Nanobody design against DnrO

The starting design was a 125-residue nanobody, modelled on a mostly helical surface of the DnrO protein from Pseudomonadaceae.

Target sequence: MIRKPQALALAIILAGTLGHAGAGLAASSHDHGHGEGAPALQLDAGKRWTTDAPLRQAMGTINDDMRQALPAIHEDRLPAARYGELAEVVRGQVAYMVENCKLSAEADAQLHLIIAQLLAGADAMSGAPAGQRDGAVTVVGALGDYATYFADDSFKPLEH

Starting nanobody: DVQLVESGGGLVQPGGSLRLSCAASGRTSGTLAMGWFRQAPGKAREFVVAIRLGGGTKDAVSLEGRFTISRDNAKNTVYLQINSLRPEDTAVYYCASGTSLRAAKTTEEEEYDYWGQGTLVTVSS

Folding the sequences together gives this model.
């Protein structure tokens, strides 16, 4: 159960960033203690993290597909099969990142937080219809976090 | 957090086969790699095989392909099929999972964040 000690978790407290340090950084409990001790996204000493070309390509592809679907999602009229297709795009692009990205250990640790959100959203989009829209919202949130914390000048944040 | 529970260990004859299971539970959505390591008595823990998101696998060359990993995503479970068992395969077998891109590409145990308690495989000699 104990995570490996990682210096990157300690960097989370730097800069007083907007990340979620949790109340009093209460970190001992998980899943009923929301955000307690969970690492929060942080900038690299006030700067966005460096990206590589595979990362930028994968995130751009996810972003473009979500952009195309957003009007129907917002109007609550996207078919269940289309949510499933979006989920497969997300999973495929994360698998592409796994195979191709070569980020620093520090950037990788931050990106992991975004990837976890992307995959959680994809799981919900593949699941029961009642949870699919919430899954898409989770993916959109992860894309917004990417834009905030990672340097990708070609990435156009979604309007939502 | 992620919890990992191995099962399927036991006593087997040389030349036999065994299938180990590792059930994952908890916050598993961020898992990018799952793998098996083993620790023989008096030895350091060593990499056996891993599977990463997307299905790619990597195994220790010294094990000559006798160890195969597979995954059942619906059950959040990975399996280790061990064939042609030899007495030197006697070890505690550990399941591990990692959440970083580095874990998906490495055999280093330091890159795996979560570990099971292990299951003992004994190959009689």
């Amino acid at each position: 159960m104990i995570r490996k000690p990682q210096a990157l978790a300690l960097a989370i407290i730097l800069a007083g960033t907007l990340g979620h340090a949790g109340a009093g950084l209460a970190a001992s409990s998980h899943d009923h203690g929301h955000g307690e001790g969970a690492p929060a996204l942080q900038l690299d000493a006030g700067k966005r993290w460096t990206t590589d070309a595979p990362l930028r390509q994968a995130m751009g592809t996810i972003n473009d597909d979500m952009r195309q679907a957003l009007p129907a999602i917002h109007e609550d009229r996207l078919p269940a099969a289309r949510y499933g297709e979006l989920a497969e795009v997300v999973r495929g692009q994360v698998a592409y990142m796994v195979e191709n990205c070569k980020l620093s250990a520090e950037a990788d640790a931050q990106l992991h937080l975004i990837i976890a959100q992307l995959l959680a959203g994809a799981d919900a989009m593949s699941g029961a219809p009642a949870g699919q829209r919430d899954g898409a919202v989770t993916v959109v949130g992860a894309l917004g976090d990417y834009a905030t914390y990672f340097a990708d000048d070609s990435f156009k944040p979604l309007e939502h | 957090d992620v919890q990992l529970v191995e099962s399927g260990g036991g006593l087997v004859q040389p030349g036999g086969s065994l299938r180990l299971s590792c059930a994952a539970s908890g916050r598993t959505s961020g898992t990018l790699a799952m793998g098996w390591f083993r620790q023989a008595p008096g030895k350091a823990r060593e990499f056996v095989v891993a599977i990463r998101l997307g299905g790619g696998t990597k195994d220790a060359v010294s094990l000559e392909g006798r160890f195969t990993i597979s995954r059942d995503n619906a059950k959040n479970t990975v399996y280790l099929q061990i064939n042609s068992l030899r007495p030197e395969d006697t070890a505690v077998y550990y399941c591990a999972s990692g959440t970083s891109l580095r874990a998906a590409k490495t055999t280093e145990e330091e890159e795996y964040d979560y570990w099971g308690q292990g299951t003992l495989v004994t190959v009689s000699s």

All structures, and the effect of every edit, were inferred from computer predictions rather than measured. Numbering is sequential along each chain, with no antibody scheme.

All three binding loops reached the target. Nanobody L32 (CDR1), L53 (CDR2) and L101 (CDR3) covered a hydrophobic patch that included target V94, M97, V98, I115 and L119. Around it, nanobody S29, R52 and the CDR3 backbone made polar contacts with target D123, E99 and D108, respectively. Each design below was compared with the template, the best design up to that point, and edited positions always belong to the nanobody.

Design 1. The edit was Y to W at position 112, a CDR3 residue with no steady target contact. It was predicted to improve binding and became the template. The pose shifted and the larger ring only grazed target A27 and S28, too little to explain the gain.

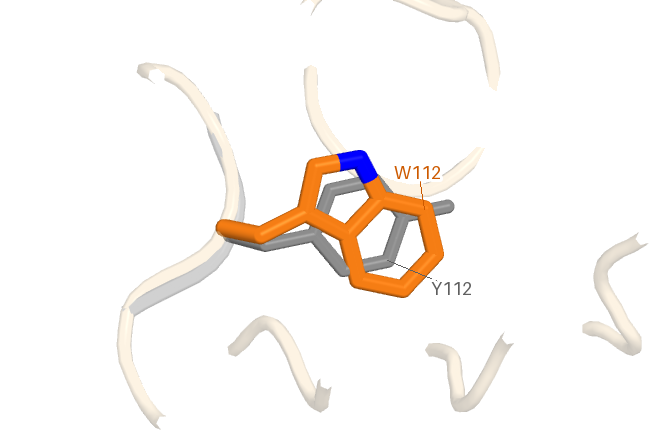
Y to W at position 112, with the old nanobody laid onto the new pose and no target residue near enough to draw; close-ups show old side chains in gray, new ones in orange and target residues in blue. Only one of the repeated predictions is pictured each time, with dashes for its possible hydrogen bonds; only those that persist from model to model count as bonds in the text.

Design 2. The edits were S to G at position 29, L to R at 32 and G to S at 54. S29 had touched target A120 and hydrogen-bonded to D123, L32 had lain against target V98 and I115, and G54 had brushed target A95. Predicted affinity fell sharply, and the template stayed. No reliable pose emerged. A charge forced onto the hydrophobic patch is a plausible cause, though it was not tested alone.

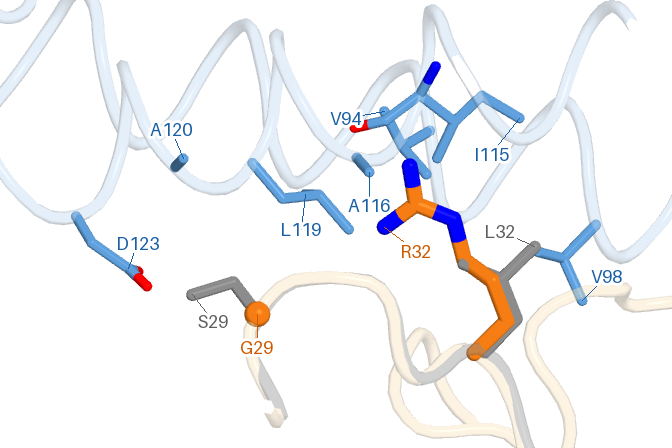
L to R at position 32 and S to G at 29, laid onto the earlier pose near target V98, I115, A120 and D123.

Design 3. A single edit, S to F at position 29, replaced the hydroxyl bonded to target D123. The calculation disfavored it, and it was dropped. The ring rested on target A120 and D123 in a shifted pose, and the added surface apparently did not repay the lost hydrogen bond in this template.

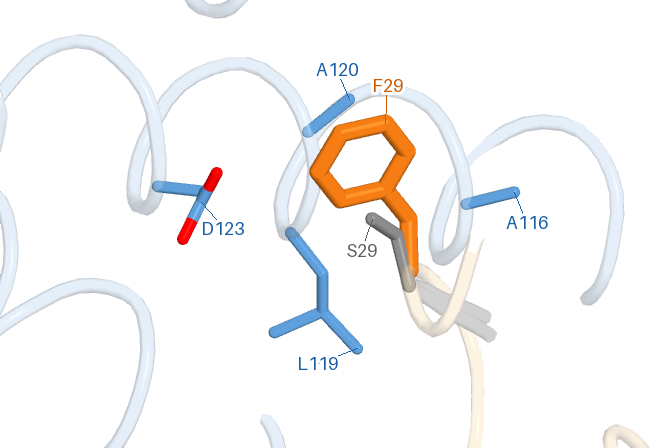
S to F at position 29, beside target A116, L119, A120 and D123.

Design 4. This design combined L to I at position 53, S to A at 100 and L to F at 101. L53 had covered target V94, A95 and L119, while S100 had skimmed target D108 and H112. L101 had nestled among target M97, V98, C101, D108 and I115. The design was expected to be a much weaker binder and was discarded. It had no dependable pose. The patch may be selective for shape as well as hydrophobicity, but no single edit can be blamed.

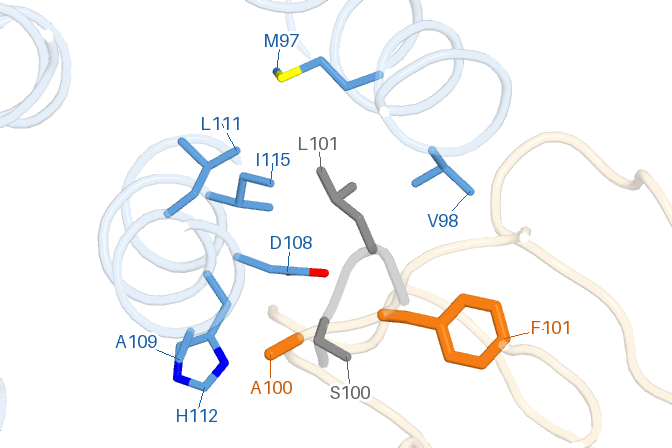
L to F at position 101 and S to A at 100, laid onto the earlier pose near target M97, V98, D108, H112 and I115.

Design 5. CDR3 received T to V at position 99 and A to G at 103. In the template, T99 had hydrogen-bonded to target H112, and A103 had no regular partner. Predicted affinity rose, and both edits were carried forward. V99 lay against the histidine, while G103 remained free. As the pose shifted, nanobody K105 gained packing on target V98, and R52 lost packing on target E99 but kept its salt bridge. The threonine hydroxyl seemed dispensable, although either edit could have supplied the gain.

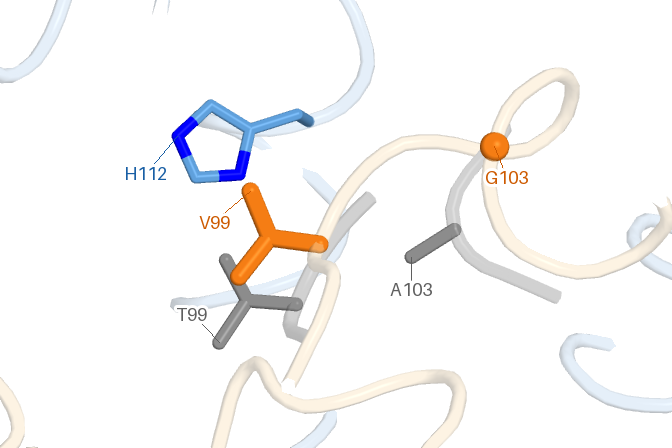
T to V at position 99 and A to G at 103, with target H112.

Design 6. The edits were S to F at position 29, K to R at 105 and E to D at 111. S29 had bonded to target D123, K105 had touched target V98 and E99 and bonded to the latter's backbone, and E111 had made a backbone hydrogen bond with target K4. The set was predicted to impair binding and was not kept. R105 bonded to the backbone of target V98 and C101, but the bonds from positions 29 and 111 disappeared, and either loss may have mattered.

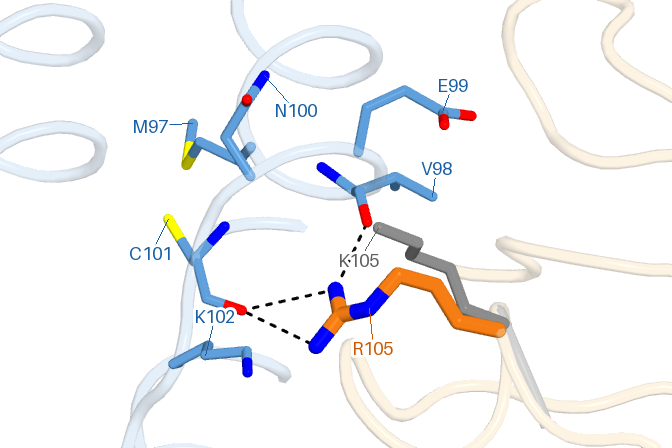
K to R at position 105, beside target V98, E99 and C101.

Design 7. S to F at position 29, facing target A120 and D123, was paired with K to E at 58, a CDR2 residue without a steady contact. The pair was strongly disfavored by the calculation and set aside. No credible pose was found. The charge reversal might have made the nanobody less suited to this acidic site, but contacts offered no explanation.

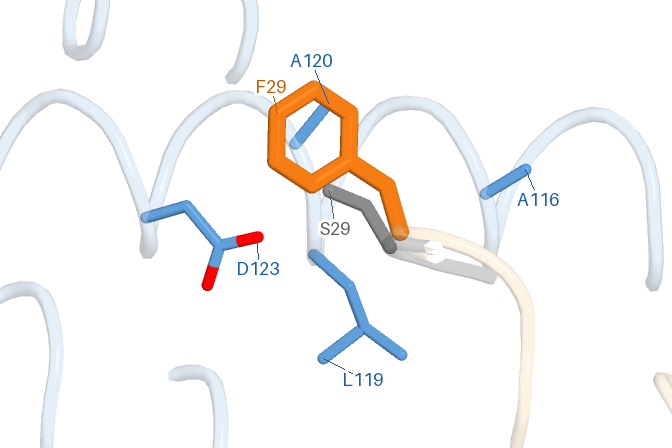
S to F at position 29, laid onto the earlier pose near target A120 and D123.

Design 8. The edit was G to S at position 56, where the CDR2 glycine had no lasting contact. It was predicted to be neutral, so the template stood. The serine hydrogen-bonded to target E99, but such a bond may gain little over the bonds to water that it replaces.

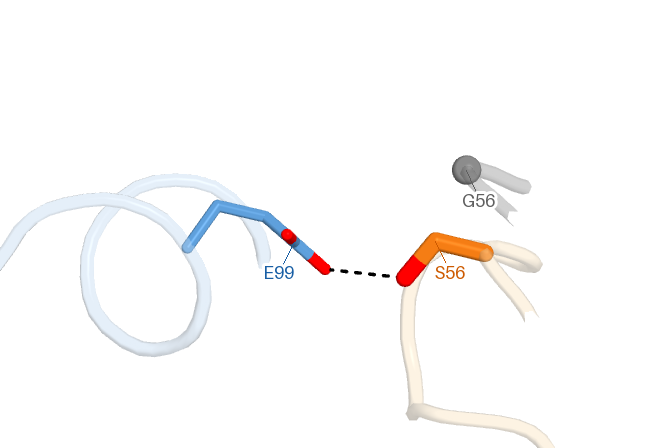
G to S at position 56, with target E99.

Design 9. L to D at position 101 replaced the leucine seated among target M97, V98, C101, D108 and I115. This was predicted to be highly deleterious and was rejected. The aspartate kept only target V98 and lay near the like charge of target D108. The pose shifted: nanobody L32 lost target V98, S29 lost its contacts, and T28 reached target L119 and D123 instead. Lost hydrophobic burial and repulsion probably both contributed.

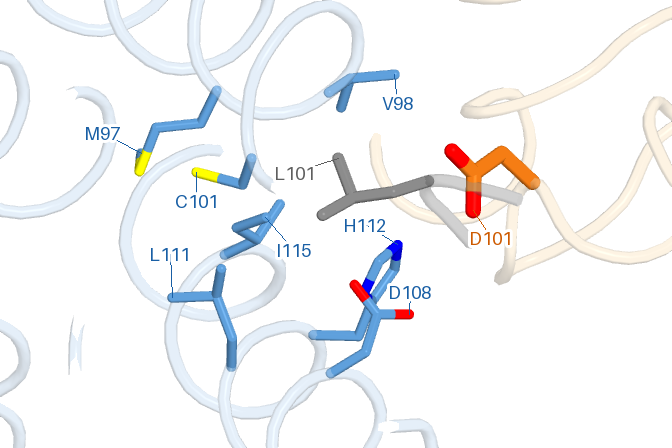
L to D at position 101, among target M97, V98, C101, D108 and I115.

Design 10. Y to N at position 114 removed a CDR3 ring that had no consistent target contact. Predicted affinity hardly moved, and the template was retained. The asparagine found no partner either, as fits a position outside the interface.

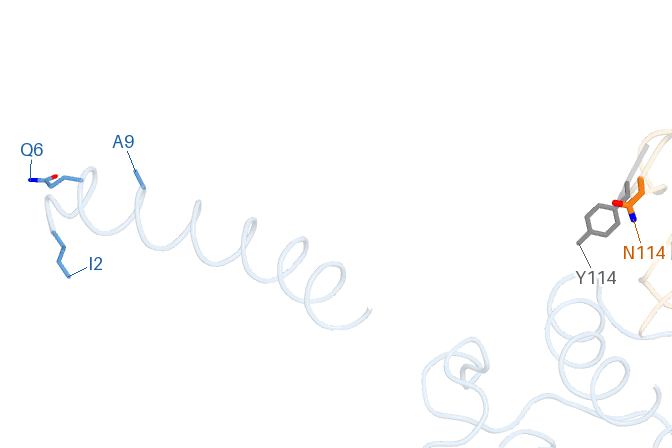
Y to N at position 114, with target I2, Q6 and A9.

Design 11. The edits were V to E at position 99, E to Q at 110 and D to Q at 113. V99 had rested on target H112, while E110 and D113 had held target K4 by a backbone hydrogen bond and a salt bridge, respectively. Predicted affinity dropped steeply, and none was kept. In a different pose, the new glutamate scarcely reached target H112 and neither glutamine had a steady contact. Any of these losses could have contributed.

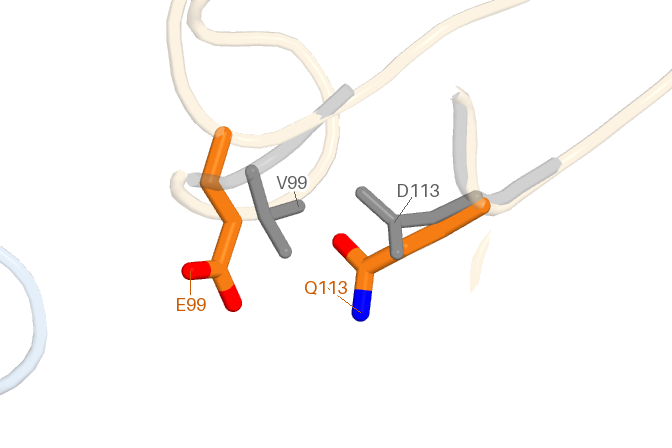
D to Q at position 113 and V to E at 99, with the old nanobody laid onto the new pose and no target residue near enough to draw.

Design 12. R to M at position 52 replaced an arginine that lay on target V98 and formed a salt bridge with E99. The edit was predicted to impair binding severely and was dropped. Methionine only brushed those residues, and nanobody K105 also lost its packing on target E99. A long neutral chain apparently could not stand in for the charge pair.

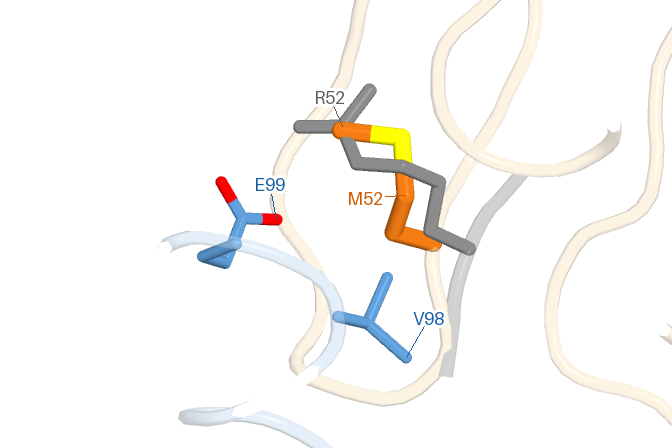
R to M at position 52, beside target V98 and E99.

Design 13. This design joined S to F at position 29, G to T at 98 and K to R at 105. S29 had bonded to target D123 and K105 to the backbone of target E99, while G98 had no steady contact. The calculation showed no clear preference, so the template remained. F29 and R105 sat much as in design 6, and T98 stayed off the target. Adding T98 or keeping nanobody E111 may account for the milder result.

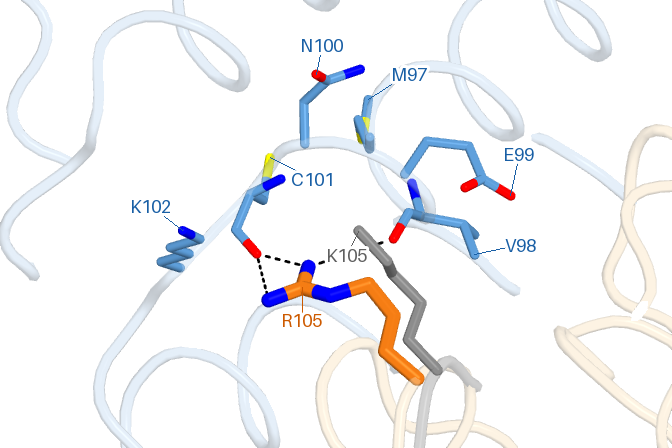
K to R at position 105, with target M97, V98, E99 and C101.

Design 14. The edits were S to F at position 29, G to S at 56 and T to S at 106. Of the old residues, only S29 had steady contacts, with target A120 and D123. The combination was favored by the calculation and became the template. In a shifted pose, F29 covered those two residues, S56 bonded to target E99, and S106 had no partner. Neither F29 nor S56 had been favored alone, so position 106 or the surrounding sequence presumably mattered.

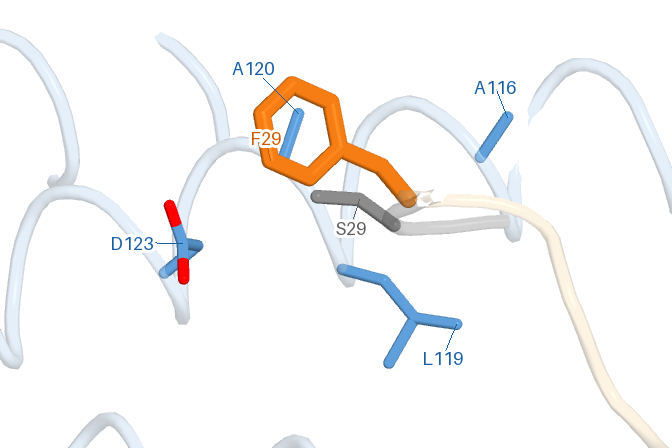
S to F at position 29, with the old nanobody laid onto the new pose near target A120 and D123.

Design 15. K to R at position 105 was tested alone, replacing a lysine now bonded to the backbone of target C101. It was predicted to be neutral and was not adopted. Arginine kept that bond, added one to the backbone of target V98 and touched E99. Either long, positive side chain seemed adequate here.

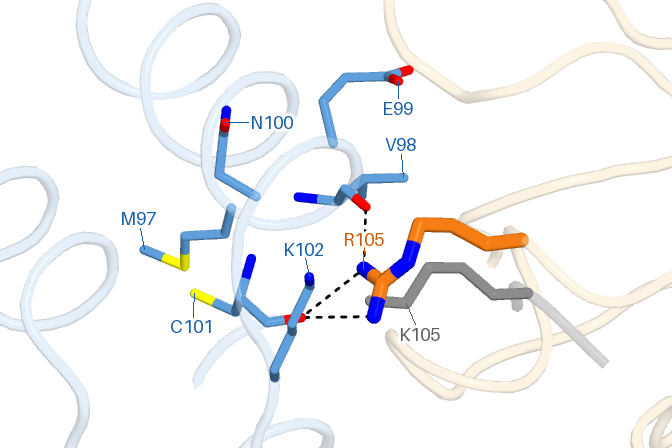
K to R at position 105, near target V98, E99, N100 and C101.

Design 16. The edits were F to H at position 29, S to E at 56 and G to T at 98. F29 had lain on target A120 and D123, S56 had bonded to target E99, and G98 had no regular contact. The design was expected to be a stronger binder and became the template. H29 kept the ring's packing and restored a hydrogen bond to target D123, a likely but unisolated contribution. T98 stayed clear of the target, and E56 touched target E99 despite their like charges.

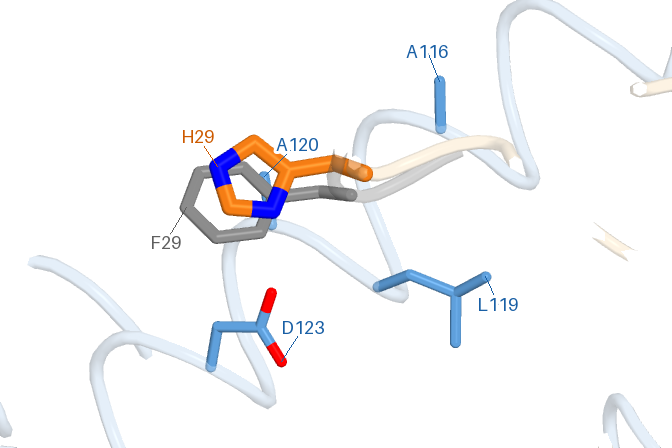
F to H at position 29, beside target L119, A120 and D123.

Design 17. The edits were L to K at position 53, V to F at 99 and R to I at 102. L53 had covered target V94, A95 and L119, V99 had met target H112, and R102 had touched target A105 and bonded through its backbone to D108. The set was predicted to be very deleterious and was discarded. K53 retained only target L119 and F99 hardly touched target H112, whereas I102 preserved the backbone bond. The poorer packing at 53 and 99 was the likelier cause.

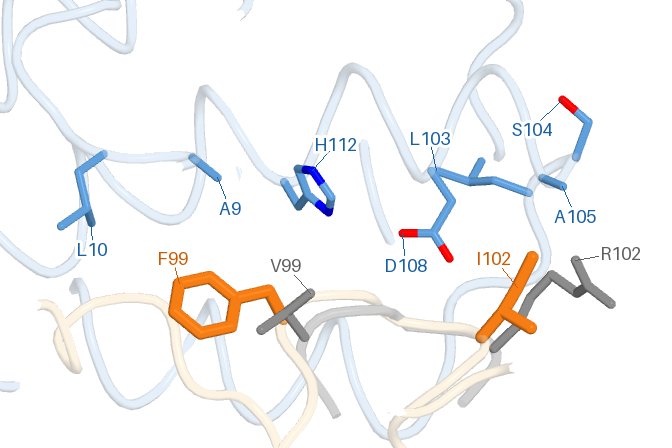
R to I at position 102 and V to F at 99, near target A105, D108 and H112.

Design 16 was the best overall, with a confidently modelled interface and much higher predicted affinity than the start. It carried H29, E56, T98, V99, G103, S106 and W112.

Final nanobody: DVQLVESGGGLVQPGGSLRLSCAASGRTHGTLAMGWFRQAPGKAREFVVAIRLGGETKDAVSLEGRFTISRDNAKNTVYLQINSLRPEDTAVYYCASTVSLRGAKSTEEEEWDYWGQGTLVTVSS

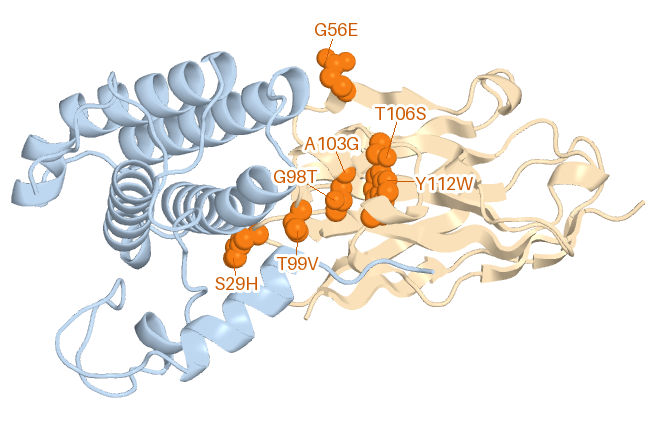
The final complex, with the target in pale blue, the nanobody in pale orange and the side chains that differ from the start as orange spheres.

Against this target, the predictions favored a hydrophobic center with polar partners around it. Single edits gave the clearest support to nanobody L101, seated among target M97, V98 and I115, and to R52, paired with target E99. Combined edits suggested keeping leucines at 32 and 53 on the same patch and a compact valine at 99 against target H112. At the rim, the favored design used histidine at 29 to both pack and hydrogen-bond with target D123, while 105 accepted lysine or arginine. The predictions argued against charges on the hydrophobic patch, an acid beside target D108 and removal of the positive charge at 52, and more tentatively against bulky rings at 99 and 101.